# Antibody substitutions against galt-1: hydrophobic contacts amid mixed charges

This site on Caenorhabditis elegans beta-1,4-galactosyltransferase galt-1 poses a mixed chemical problem. Its loops place hydrophobic side chains beside polar backbone groups, with both basic and acidic residues nearby. A binder has to cover the greasy parts while finding partners for the polar groups it buries.

Target: KMSICVPALFGNGYDAKRIVEFIELNTLQGIEKIYIYTNQKELDGSMKKTLKYYSDNHKITLIDYTLPFREDGVWYHGQLATVTDCLLRNTGITKYTFFNDFDEFFVPVIKSRTLFETISGLFEDPTIGSQRTALKYINAKIKSAPYSLKNIVSEKRIETRFTKCVVRPEMVFEQGIHHTSRVIQDNYKTVSHGGSLLRVYHYKDK

Starting antibody Fv: VH: QVQLVESGGGVVQPGRSLRLSCAASGFTFSSYFMNWVRQAPGKGLEWVAVIWHEGDEEYYADSVEGRFTISRDNSKNTLYLQMNGLRAEDTAVYYCARELYESDLEFDYWGQGTLVTVSS VL: EIVLTQSPDFQSVTPKEKVTITCRASQKISSTLHWYQQKPDQSPKLLIKRASESFSGVPSRFSGSGSGTDFTLTINSLEAEDAAAYYCHQFNNYPYTFGPGTKVDIK

Predicted starting complex, target first:
Amino acid sequence: KMSICVPALFGNGYDAKRIVEFIELNTLQGIEKIYIYTNQKELDGSMKKTLKYYSDNHKITLIDYTLPFREDGVWYHGQLATVTDCLLRNTGITKYTFFNDFDEFFVPVIKSRTLFETISGLFEDPTIGSQRTALKYINAKIKSAPYSLKNIVSEKRIETRFTKCVVRPEMVFEQGIHHTSRVIQDNYKTVSHGGSLLRVYHYKDK
Amino acid sequence: QVQLVESGGGVVQPGRSLRLSCAASGFTFSSYFMNWVRQAPGKGLEWVAVIWHEGDEEYYADSVEGRFTISRDNSKNTLYLQMNGLRAEDTAVYYCARELYESDLEFDYWGQGTLVTVSS
Amino acid sequence: EIVLTQSPDFQSVTPKEKVTITCRASQKISSTLHWYQQKPDQSPKLLIKRASESFSGVPSRFSGSGSGTDFTLTINSLEAEDAAAYYCHQFNNYPYTFGPGTKVDIK
């Protein structure tokens, strides 16, 4: 019913503990499948073992994504390719697909409501193909632990230029990193959620 | 028992500032979102602003954004509204209301209000 | 912003009769709507939450219904103490909004 698409992972700053937290917390929220795109050349052995464990247990779908020819390729276009592939993998299969980085979590504001209940309400209008909402930054240095959504200590700044989307995959023609670029029919809508029911928290690294 | 008591209202000239306070007692203040809602004489209710329980998120009605600042001090169980650049259309009774995020974001308790009159 | 309208603006009703108040939202908001009562010279009080759930202590004569864009507050048998203004309120999106109110008076 719900899935997450995570763009390709790059860089040496990621650790297996962060991945475990991402997968486990989102599974507890009712996410049924997480699609992770990796460049195999950039993963250390601990990370490879962690991703294999979750893949073998059917929590994630791990896709090897290596740039085809030259290192002078455009990083932005590589991320758009993974987003497009993930959108298509979910079309006709998944009701709601989230597009976020691995240090970002979609969280219901109402404590007694599940993520699925919250998203279902926001998509009550059948013409809505996409919901986007602003990031709220969380300062991990103060609590040191993005391991629990209960320990949220955030900066007072909302970043409106950087938003993340949840979509009905069958209604989206072109998905970007921070917005839905185009829906499949003119009568379908992209909407911005003002933050009363759903938030996206972004954990800041060191 | 739950109490919310607003104060700081009065008569001011346009362009001036006022600071409203709402003193809370009888409940765990830091567990609630807090709102200001106003009502011009003889008119309906108008939502003004909300501040979340940790003071880390604030949202405003378009009519007041940039002029009003909501804040809270959880150690003093007090909600504030700093109102700058006051205009005649800000004349209203200002209520504070607590919002229950553990349920359905309802305003389950309201104060008695404090009157702000902006006139030249 | 989500605009709420209410109908009628005013009703004068004989005691024991049924009162029906409608609220319409400018976009679909599922059931993310509350109803408040404000008696003359008093603060508002919560009546119905999430379109249809009675708040604690609210008399059974009050009920709410609706989802999407059309919502109704019903008072099955009006009592004298029910003379008040009634406001719908959406919590689907910031900024929060209220309807303009429906004033109910005793004939």
């Amino acid at each position: 019913k719900m899935s997450i698409c995570v763009p390709a992972l790059f860089g040496n700053g990621y650790d297996a503990k962060r991945i475990v937290e991402f997968i486990e917390l989102n599974t507890l929220q009712g996410i049924e499948k997480i699609y992770i795109y990796t460049n195999q050349k950039e993963l250390d052995g601990s990370m490879k073992k962690t991703l294999k464990y979750y893949s073998d247990n059917h929590k994630i779908t791990l896709i090897d994504y290596t740039l085809p020819f030259r290192e002078d390729g455009v990083w932005y276009h590589g991320q758009l390719a993974t987003v497009t592939d993930c959108l298509l993998r979910n079309t006709g299969i998944t009701k709601y697909t989230f597009f976020n980085d691995f240090d970002e979590f979609f969280v219901p504001v109402i404590k007694s409501r599940t993520l699925f209940e919250t998203i279902s309400g926001l998509f009550e209008d059948p013409t809505i193909g996409s919901q986007r909402t602003a990031l709220k930054y969380i300062n991990a240095k103060i609590k040191s632990a993005p391991y629990s959504l209960k320990n949220i200590v955030s900066e007072k700044r909302i970043e409106t230029r950087f938003t993340k989307c949840v979509v009905r995959p069958e209604m989206v023609f072109e998905q970007g990193i921070h917005h839905t670029s185009r829906v499949i029919q003119d009568n379908y809508k992209t909407v911005s959620h003002g933050g009363s029911l759903l938030r996206v928290y972004h954990y800041k690294d060191k | 028992q739950v109490q919310l008591v607003e104060s700081g209202g009065g008569v001011v000239q346009p362009g001036r500032s006022l600071r409203l306070s709402c003193a809370a007692s009888g409940f765990t203040f830091s567990s609630y979102f807090m709102n200001w809602v106003r009502q011009a004489p003889g008119k309906g209710l108008e939502w003004v602003a909300v501040i979340w329980h940790e003071g880390d998120e604030e949202y405003y009605a378009d009519s007041v954004e940039g002029r009003f600042t909501i804040s809270r001090d959880n150690s003093k169980n007090t909600l504030y509204l700093q109102m700058n650049g006051l205009r005649a259309e800000d004349t209203a009774v200002y209520y504070c209301a607590r919002e229950l995020y553990e349920s359905d974001l309802e305003f389950d308790y309201w104060g008695q209000g404090t009157l702000v009159t902006v006139s030249s | 912003e989500i605009v709420l309208t209410q109908s009628p603006d005013f009703q004068s009703v004989t005691p024991k009769e049924k009162v029906t108040i409608t609220c319409r939202a400018s976009q679909k908001i599922s059931s993310t709507l509350h109803w408040y009562q404000q008696k003359p010279d008093q603060s508002p009080k919560l009546l119905i939450k999430r379109a249809s759930e009675s708040f604690s202590g609210v008399p059974s004569r009050f009920s709410g219904s609706g989802s999407g864009t059309d919502f109704t507050l019903t008072i099955n048998s009006l009592e004298a103490e029910d003379a008040a203004a009634y406001y719908c309120h959406q919590f689907n999106n910031y900024p929060y909004t209220f309807g303009p109110g429906t004033k109910v008076d005793i004939k």

All structures and binding outcomes here are computational predictions, untested by experiment. H: and L: mark the antibody's heavy and light chains, and unprefixed residues belong to the target. Numbering is sequential along each chain.

Each design is built on the current lead, initially the starting Fv, and compared with it.

## Design 1: H:W52S

If H:W52S goes ahead, the current lead is predicted to remain the better binder by far. In CDR-H2, H:W52 rests against V109 and R199. Serine has little of the indole's surface, so lost packing is a likely cause, although the variant cannot be placed reliably on the target. The tryptophan stays.

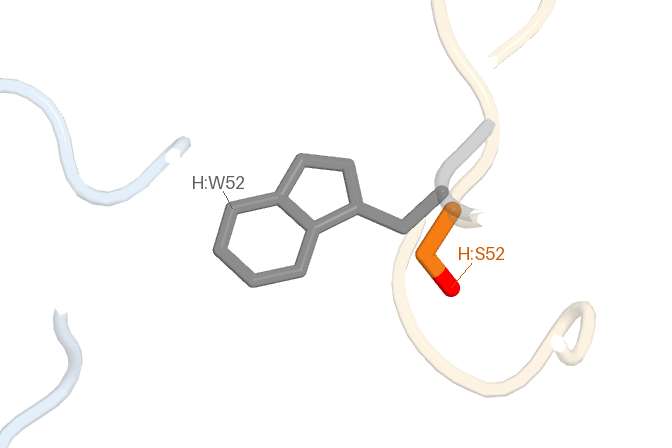
H:W52S with the old binder overlaid on the new pose, the old side chain gray and the new one orange; target residues, blue in other close-ups, are too distant to appear. Each close-up shows one of several predicted models, with close polar atoms joined by dashes; some don't hold up in repeat predictions, and the text doesn't count them.

## Design 2: H:S103L/L:R50Q

Carrying H:S103L/L:R50Q, the antibody is expected to bind far more weakly than the current lead. H:S103 in CDR-H3 only grazes I110 and S112, while L:R50 in CDR-L2 sits near the similarly charged R113. Removing that repulsion sounds helpful, but the pair yields no dependable binding geometry, leaving the cause unresolved. Neither substitution is kept.

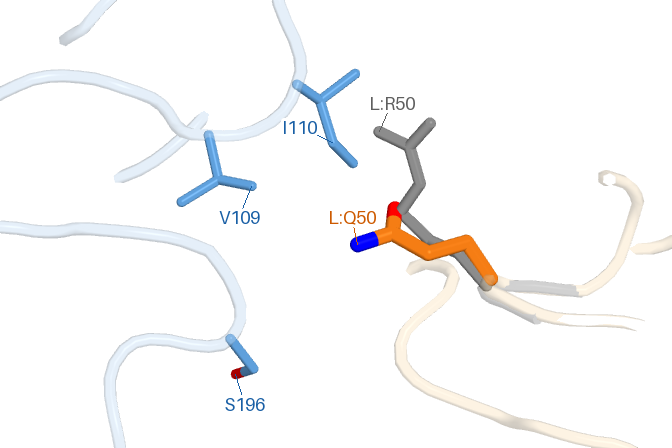
L:R50Q with target V109, I110 and S196, the old binder overlaid on the new pose.

## Design 3: H:S103D/L:Y94N

With H:S103D/L:Y94N applied, predicted binding is greatly reduced. L:Y94 in CDR-L3 lies against G195 and S196, a surface asparagine may cover poorly. Aspartate at H:103 could also be costly to desolvate beside I110. The new pose is too uncertain to distinguish these explanations, and both substitutions are dropped.

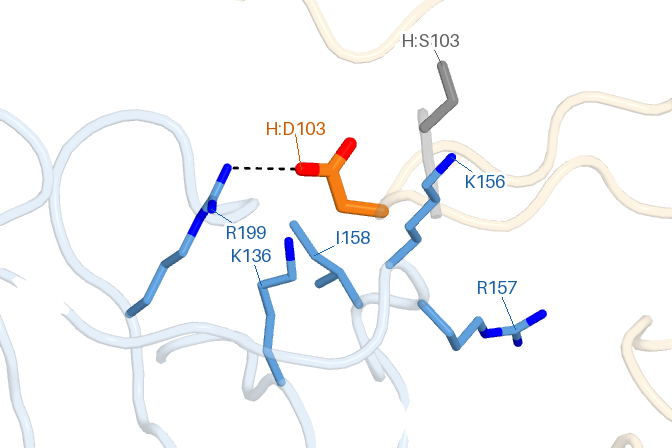
H:S103D with target K136, K156, R157, I158 and R199, the old binder overlaid on the new pose.

## Design 4: H:S103T/L:N92Y

Swap in H:S103T/L:N92Y and the antibody ends up a stronger predicted binder. In CDR-L3, L:Y92 retains the asparagine's backbone hydrogen bond to S196. It also reaches L122, packing against it and hydrogen-bonding to its backbone.

Where serine made only glancing contact, H:T103 hydrogen-bonds through its backbone to S112. Neighboring H:E102 gains a backbone bond to S112 too, while H:D56 loses one to K136. Extra aromatic packing and a better-seated CDR-H3 may both contribute. The pair carries forward as the current lead.

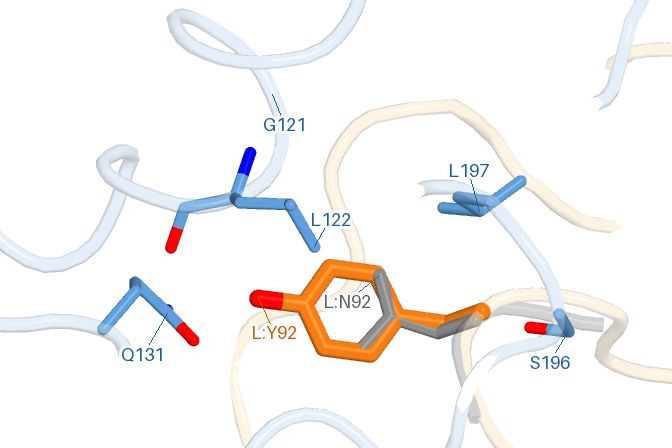
L:N92Y with target G121, L122, Q131, S196 and L197.

## Design 5: L:F91D

If L:F91D is made, the current lead is expected to be much the better binder. L:F91 in CDR-L3 covers L197, and its backbone hydrogen-bonds to S196. A carboxylate is a poor partner for leucine, which plausibly explains why no convincing complex emerges. Phenylalanine is retained.

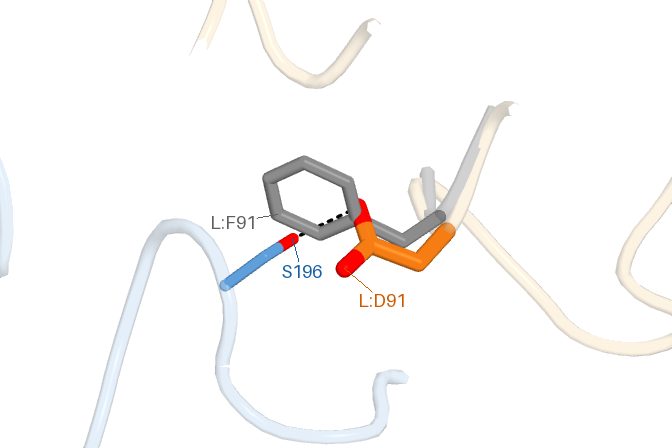
L:F91D with target S196, the old binder overlaid on the new pose.

## Design 6: H:T103S/H:L105H

Carrying H:T103S/H:L105H, the antibody is a far weaker predicted binder, with no trustworthy pose. In the current lead's CDR-H3, H:T103 bonds to S112 and H:L105 leans on I110. The starting Fv accommodates serine at H:103, so suspicion falls on the polar histidine facing isoleucine, though it is not tested alone. Both substitutions are discarded.

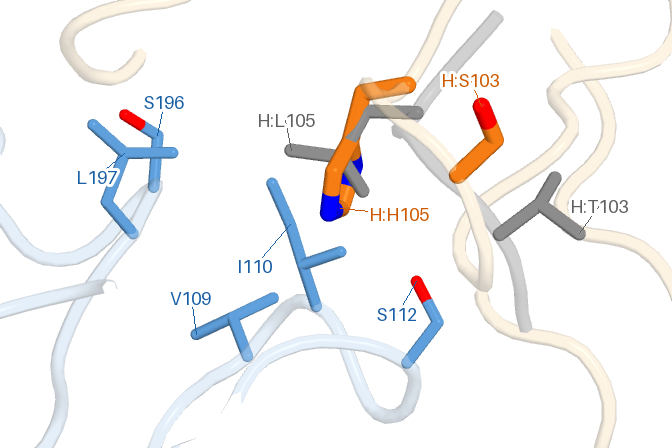
H:T103S/H:L105H with target V109, I110, S112, S196 and L197.

## Design 7: L:T32M

With L:T32M applied, modelled binding is enhanced. The short threonine in CDR-L1 hardly reaches L197, whereas methionine packs against it. The longer, flexible side chain probably extends the hydrophobic cover that L:F91 provides. A backbone hydrogen bond from L:G68 to E124 also appears, and this design becomes the current lead.

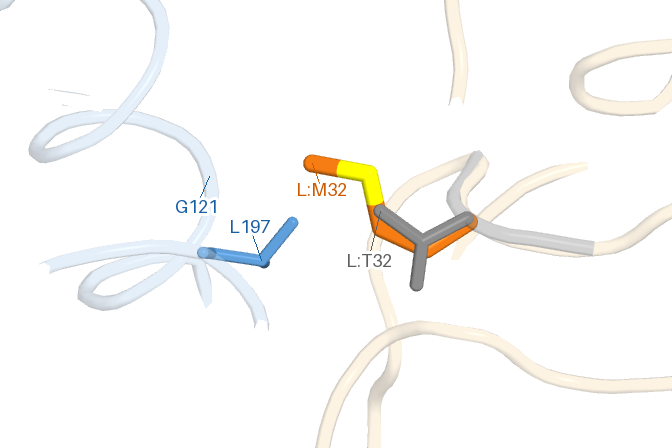
L:T32M with target G121 and L197.

## Design 8: L:K28Y

Swap in L:K28Y and the antibody is predicted to bind much like the current lead. L:K28 in CDR-L1 lies along E124 and D125. Tyrosine instead contacts D125, I128 and V191, and hydrogen-bonds to the backbones of L122 and D125. Across the interface, however, the salt bridges from H:D56 to K136 and from H:E57 to R199 disappear. The gains and losses may cancel, and the substitution is not adopted.

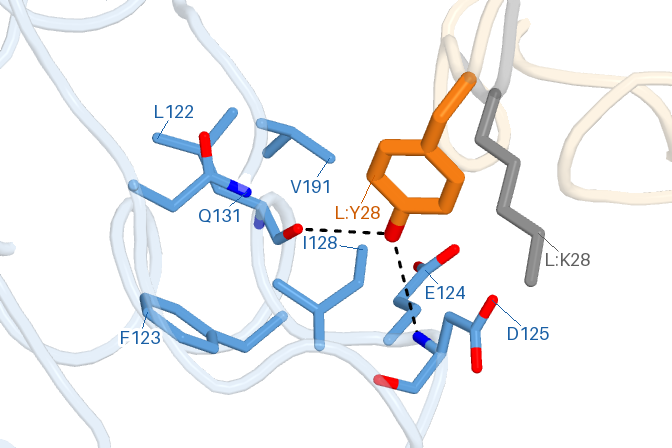
L:K28Y with target L122, F123, E124, D125, I128, Q131 and V191, the old binder overlaid on the new pose.

## Design 9: L:M32H

If L:M32H goes ahead, the current lead is roughly matched in computed binding. Histidine meets L197 as methionine does, which suggests that reaching this leucine matters more here than being strictly nonpolar. CDR-H2 loses its salt bridges to K136 but gains a backbone bond there and packing between H:Y59 and I158. Methionine stays.

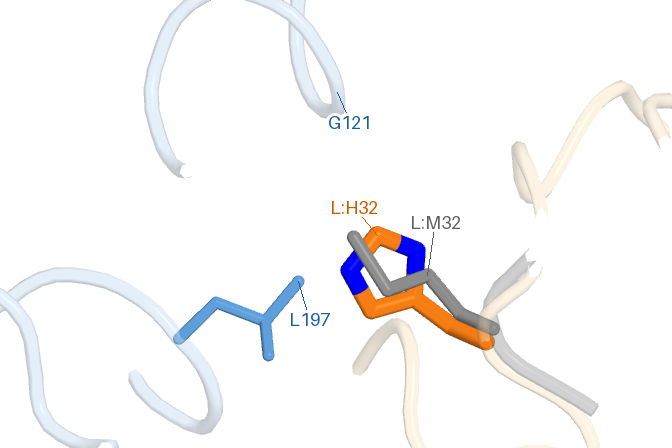
L:M32H with target G121 and L197.

## Design 10: H:D56H

Carrying H:D56H, the antibody is expected to bind about as well as the current lead. The CDR-H2 aspartate forms a salt bridge with K136 and a hydrogen bond with S154. Histidine trades these for packing against V153 and R157 and a backbone hydrogen bond to R157. The alternative contacts apparently compensate, but H:D56 is retained.

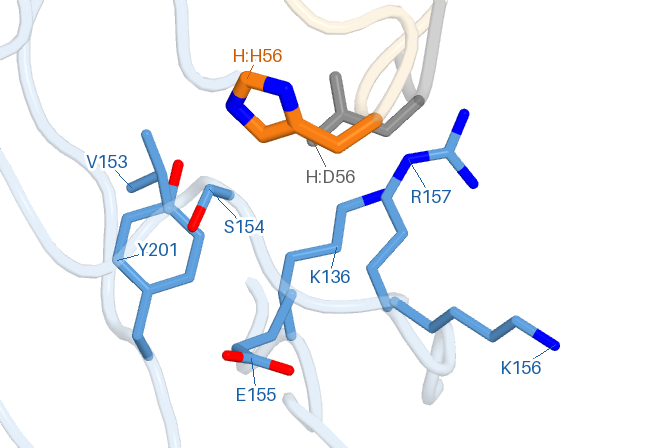
H:D56H with nearby target residues including K136, V153, S154 and R157.

## Design 11: L:K28R

With L:K28R applied, predicted binding improves. Arginine preserves lysine's packing against E124 and D125 and adds a salt bridge to E124. Since the charge is unchanged, the guanidinium's reach and geometry are the likely advantage. The gain comes despite lost hydrogen bonds to E124 from L:S30, L:S67 and L:G68. This design becomes the current lead.

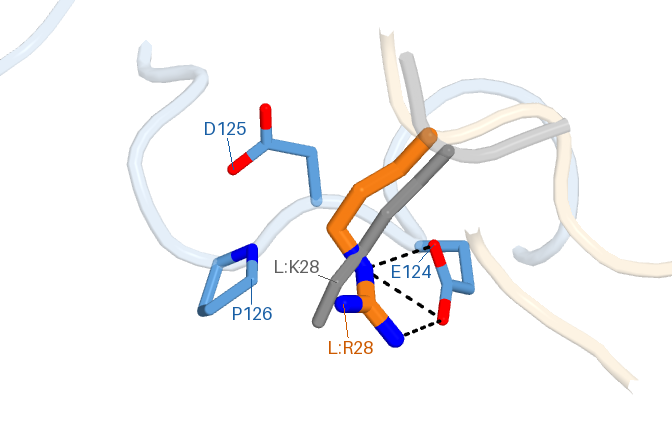
L:K28R with target E124, D125 and P126.

## Design 12: L:R28N

Swap in L:R28N and modelled binding ends up about the same. Asparagine still touches E124 and D125 but has no salt bridge, so that bridge cannot be the whole story at this position. Meanwhile H:W52 picks up R199, H:H53 engages N151, and H:Y59 loses its hydrogen bond to R199. These distant shifts might compensate, but the contacts do not settle it. Arginine stays.

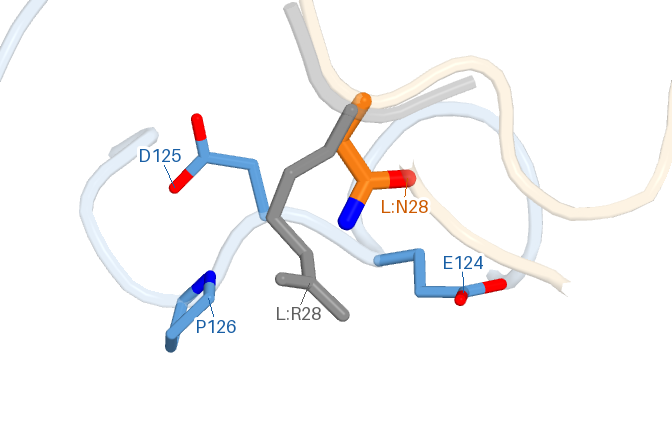
L:R28N with target E124, D125 and P126.

## Design 13: H:G55P/H:E57Q

If H:G55P/H:E57Q goes ahead, the current lead remains far ahead in predicted binding. In CDR-H2, H:G55 just brushes K156, while H:E57 packs against K136 and I158 and forms salt bridges with K136 and R199.

The variant adopts a different pose, in which proline has no consistent target contact and glutamine only skims R132 and T163. Proline may distort the loop, neutralizing the glutamate may release an anchor, or both. Neither substitution is kept.

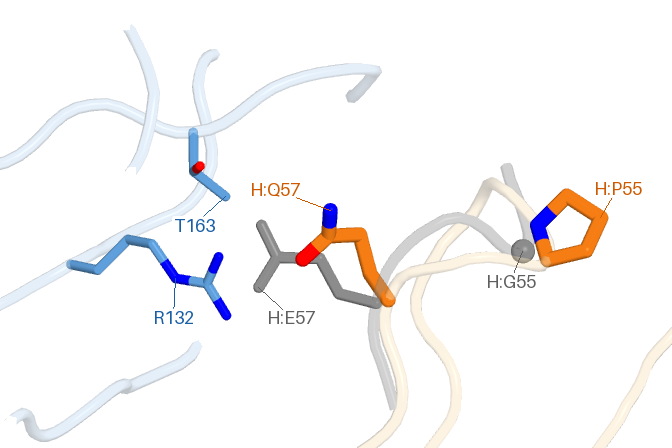
H:G55P/H:E57Q with target R132 and T163, the old binder overlaid on the new pose.

## Design 14: H:Y101Q/L:R50W

Carrying H:Y101Q/L:R50W, the antibody is a slightly weaker predicted binder. In CDR-H3, H:Q101 keeps tyrosine's packing and backbone bond with K111 and adds contacts to V109. L:W50 lies against I110 and R113 without the charge repulsion, and L:E53 gains a salt bridge to R113. However, H:E102 loses its K111 packing and its hydrogen bonds to S112, which may outweigh those gains. The pair is set aside.

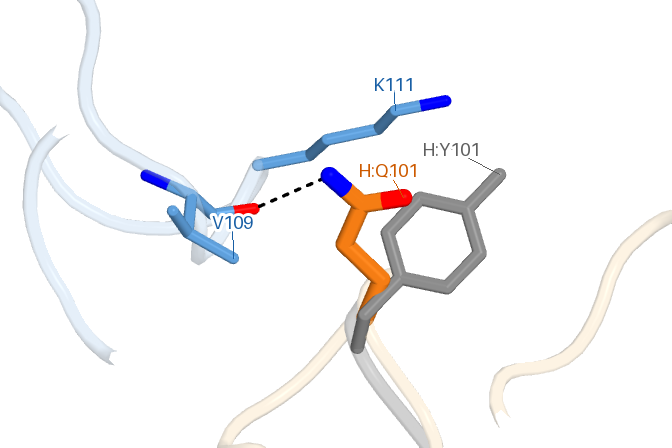
H:Y101Q with target V109 and K111.

## The resulting antibody

The overall best is design 11, which carries H:S103T/L:K28R/L:T32M/L:N92Y. It is predicted to bind far better than the starting Fv, with a confidently modelled interface.

Final Fv: VH: QVQLVESGGGVVQPGRSLRLSCAASGFTFSSYFMNWVRQAPGKGLEWVAVIWHEGDEEYYADSVEGRFTISRDNSKNTLYLQMNGLRAEDTAVYYCARELYETDLEFDYWGQGTLVTVSS VL: EIVLTQSPDFQSVTPKEKVTITCRASQRISSMLHWYQQKPDQSPKLLIKRASESFSGVPSRFSGSGSGTDFTLTINSLEAEDAAAYYCHQFYNYPYTFGPGTKVDIK

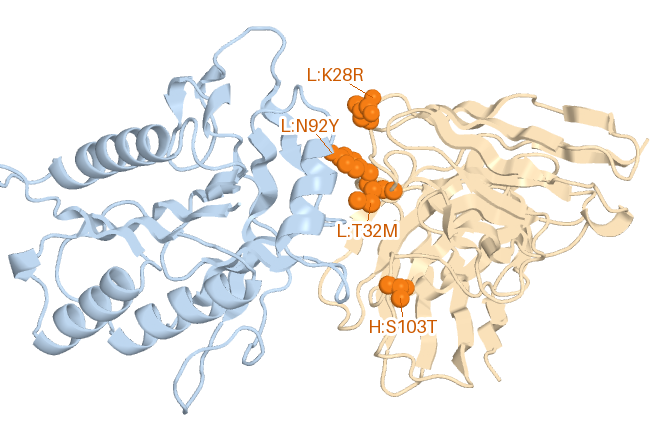
The final complex, with the target pale blue, the antibody pale orange and side chains that differ from the start as orange spheres.

## What this target wants from a binder

The predictions favor aromatic cover over G195, S196 and L197, supplied by L:F91, L:Y94 and L:Y96. L:32 needs enough reach to meet L197, as methionine or histidine has. Tyrosine at L:92, facing L122, is favored together with threonine at H:103.

In the heavy chain, the preferred models place H:F33 and H:W52 on V109 and H:L105 on I110. The CDR-H3 backbone hydrogen-bonds to K111 and S112. Acidic side chains meet the basic patches, with H:E57 facing K136 and R199, and H:D104 facing R113.

Other charged positions are more forgiving. H:56 accepts histidine, and although arginine outranks lysine at L:28 beside E124, asparagine does about as well as arginine.

The predictions argue most directly against a small polar residue at H:52 or an acid at L:91. Polar replacements for L:Y94 or H:L105, proline at H:55 and a neutral H:57 also look risky, though each is seen only in a paired substitution. Neither design that removes the like charge at L:R50 improves predicted binding, so judge any such local repair by its effect on the whole interface.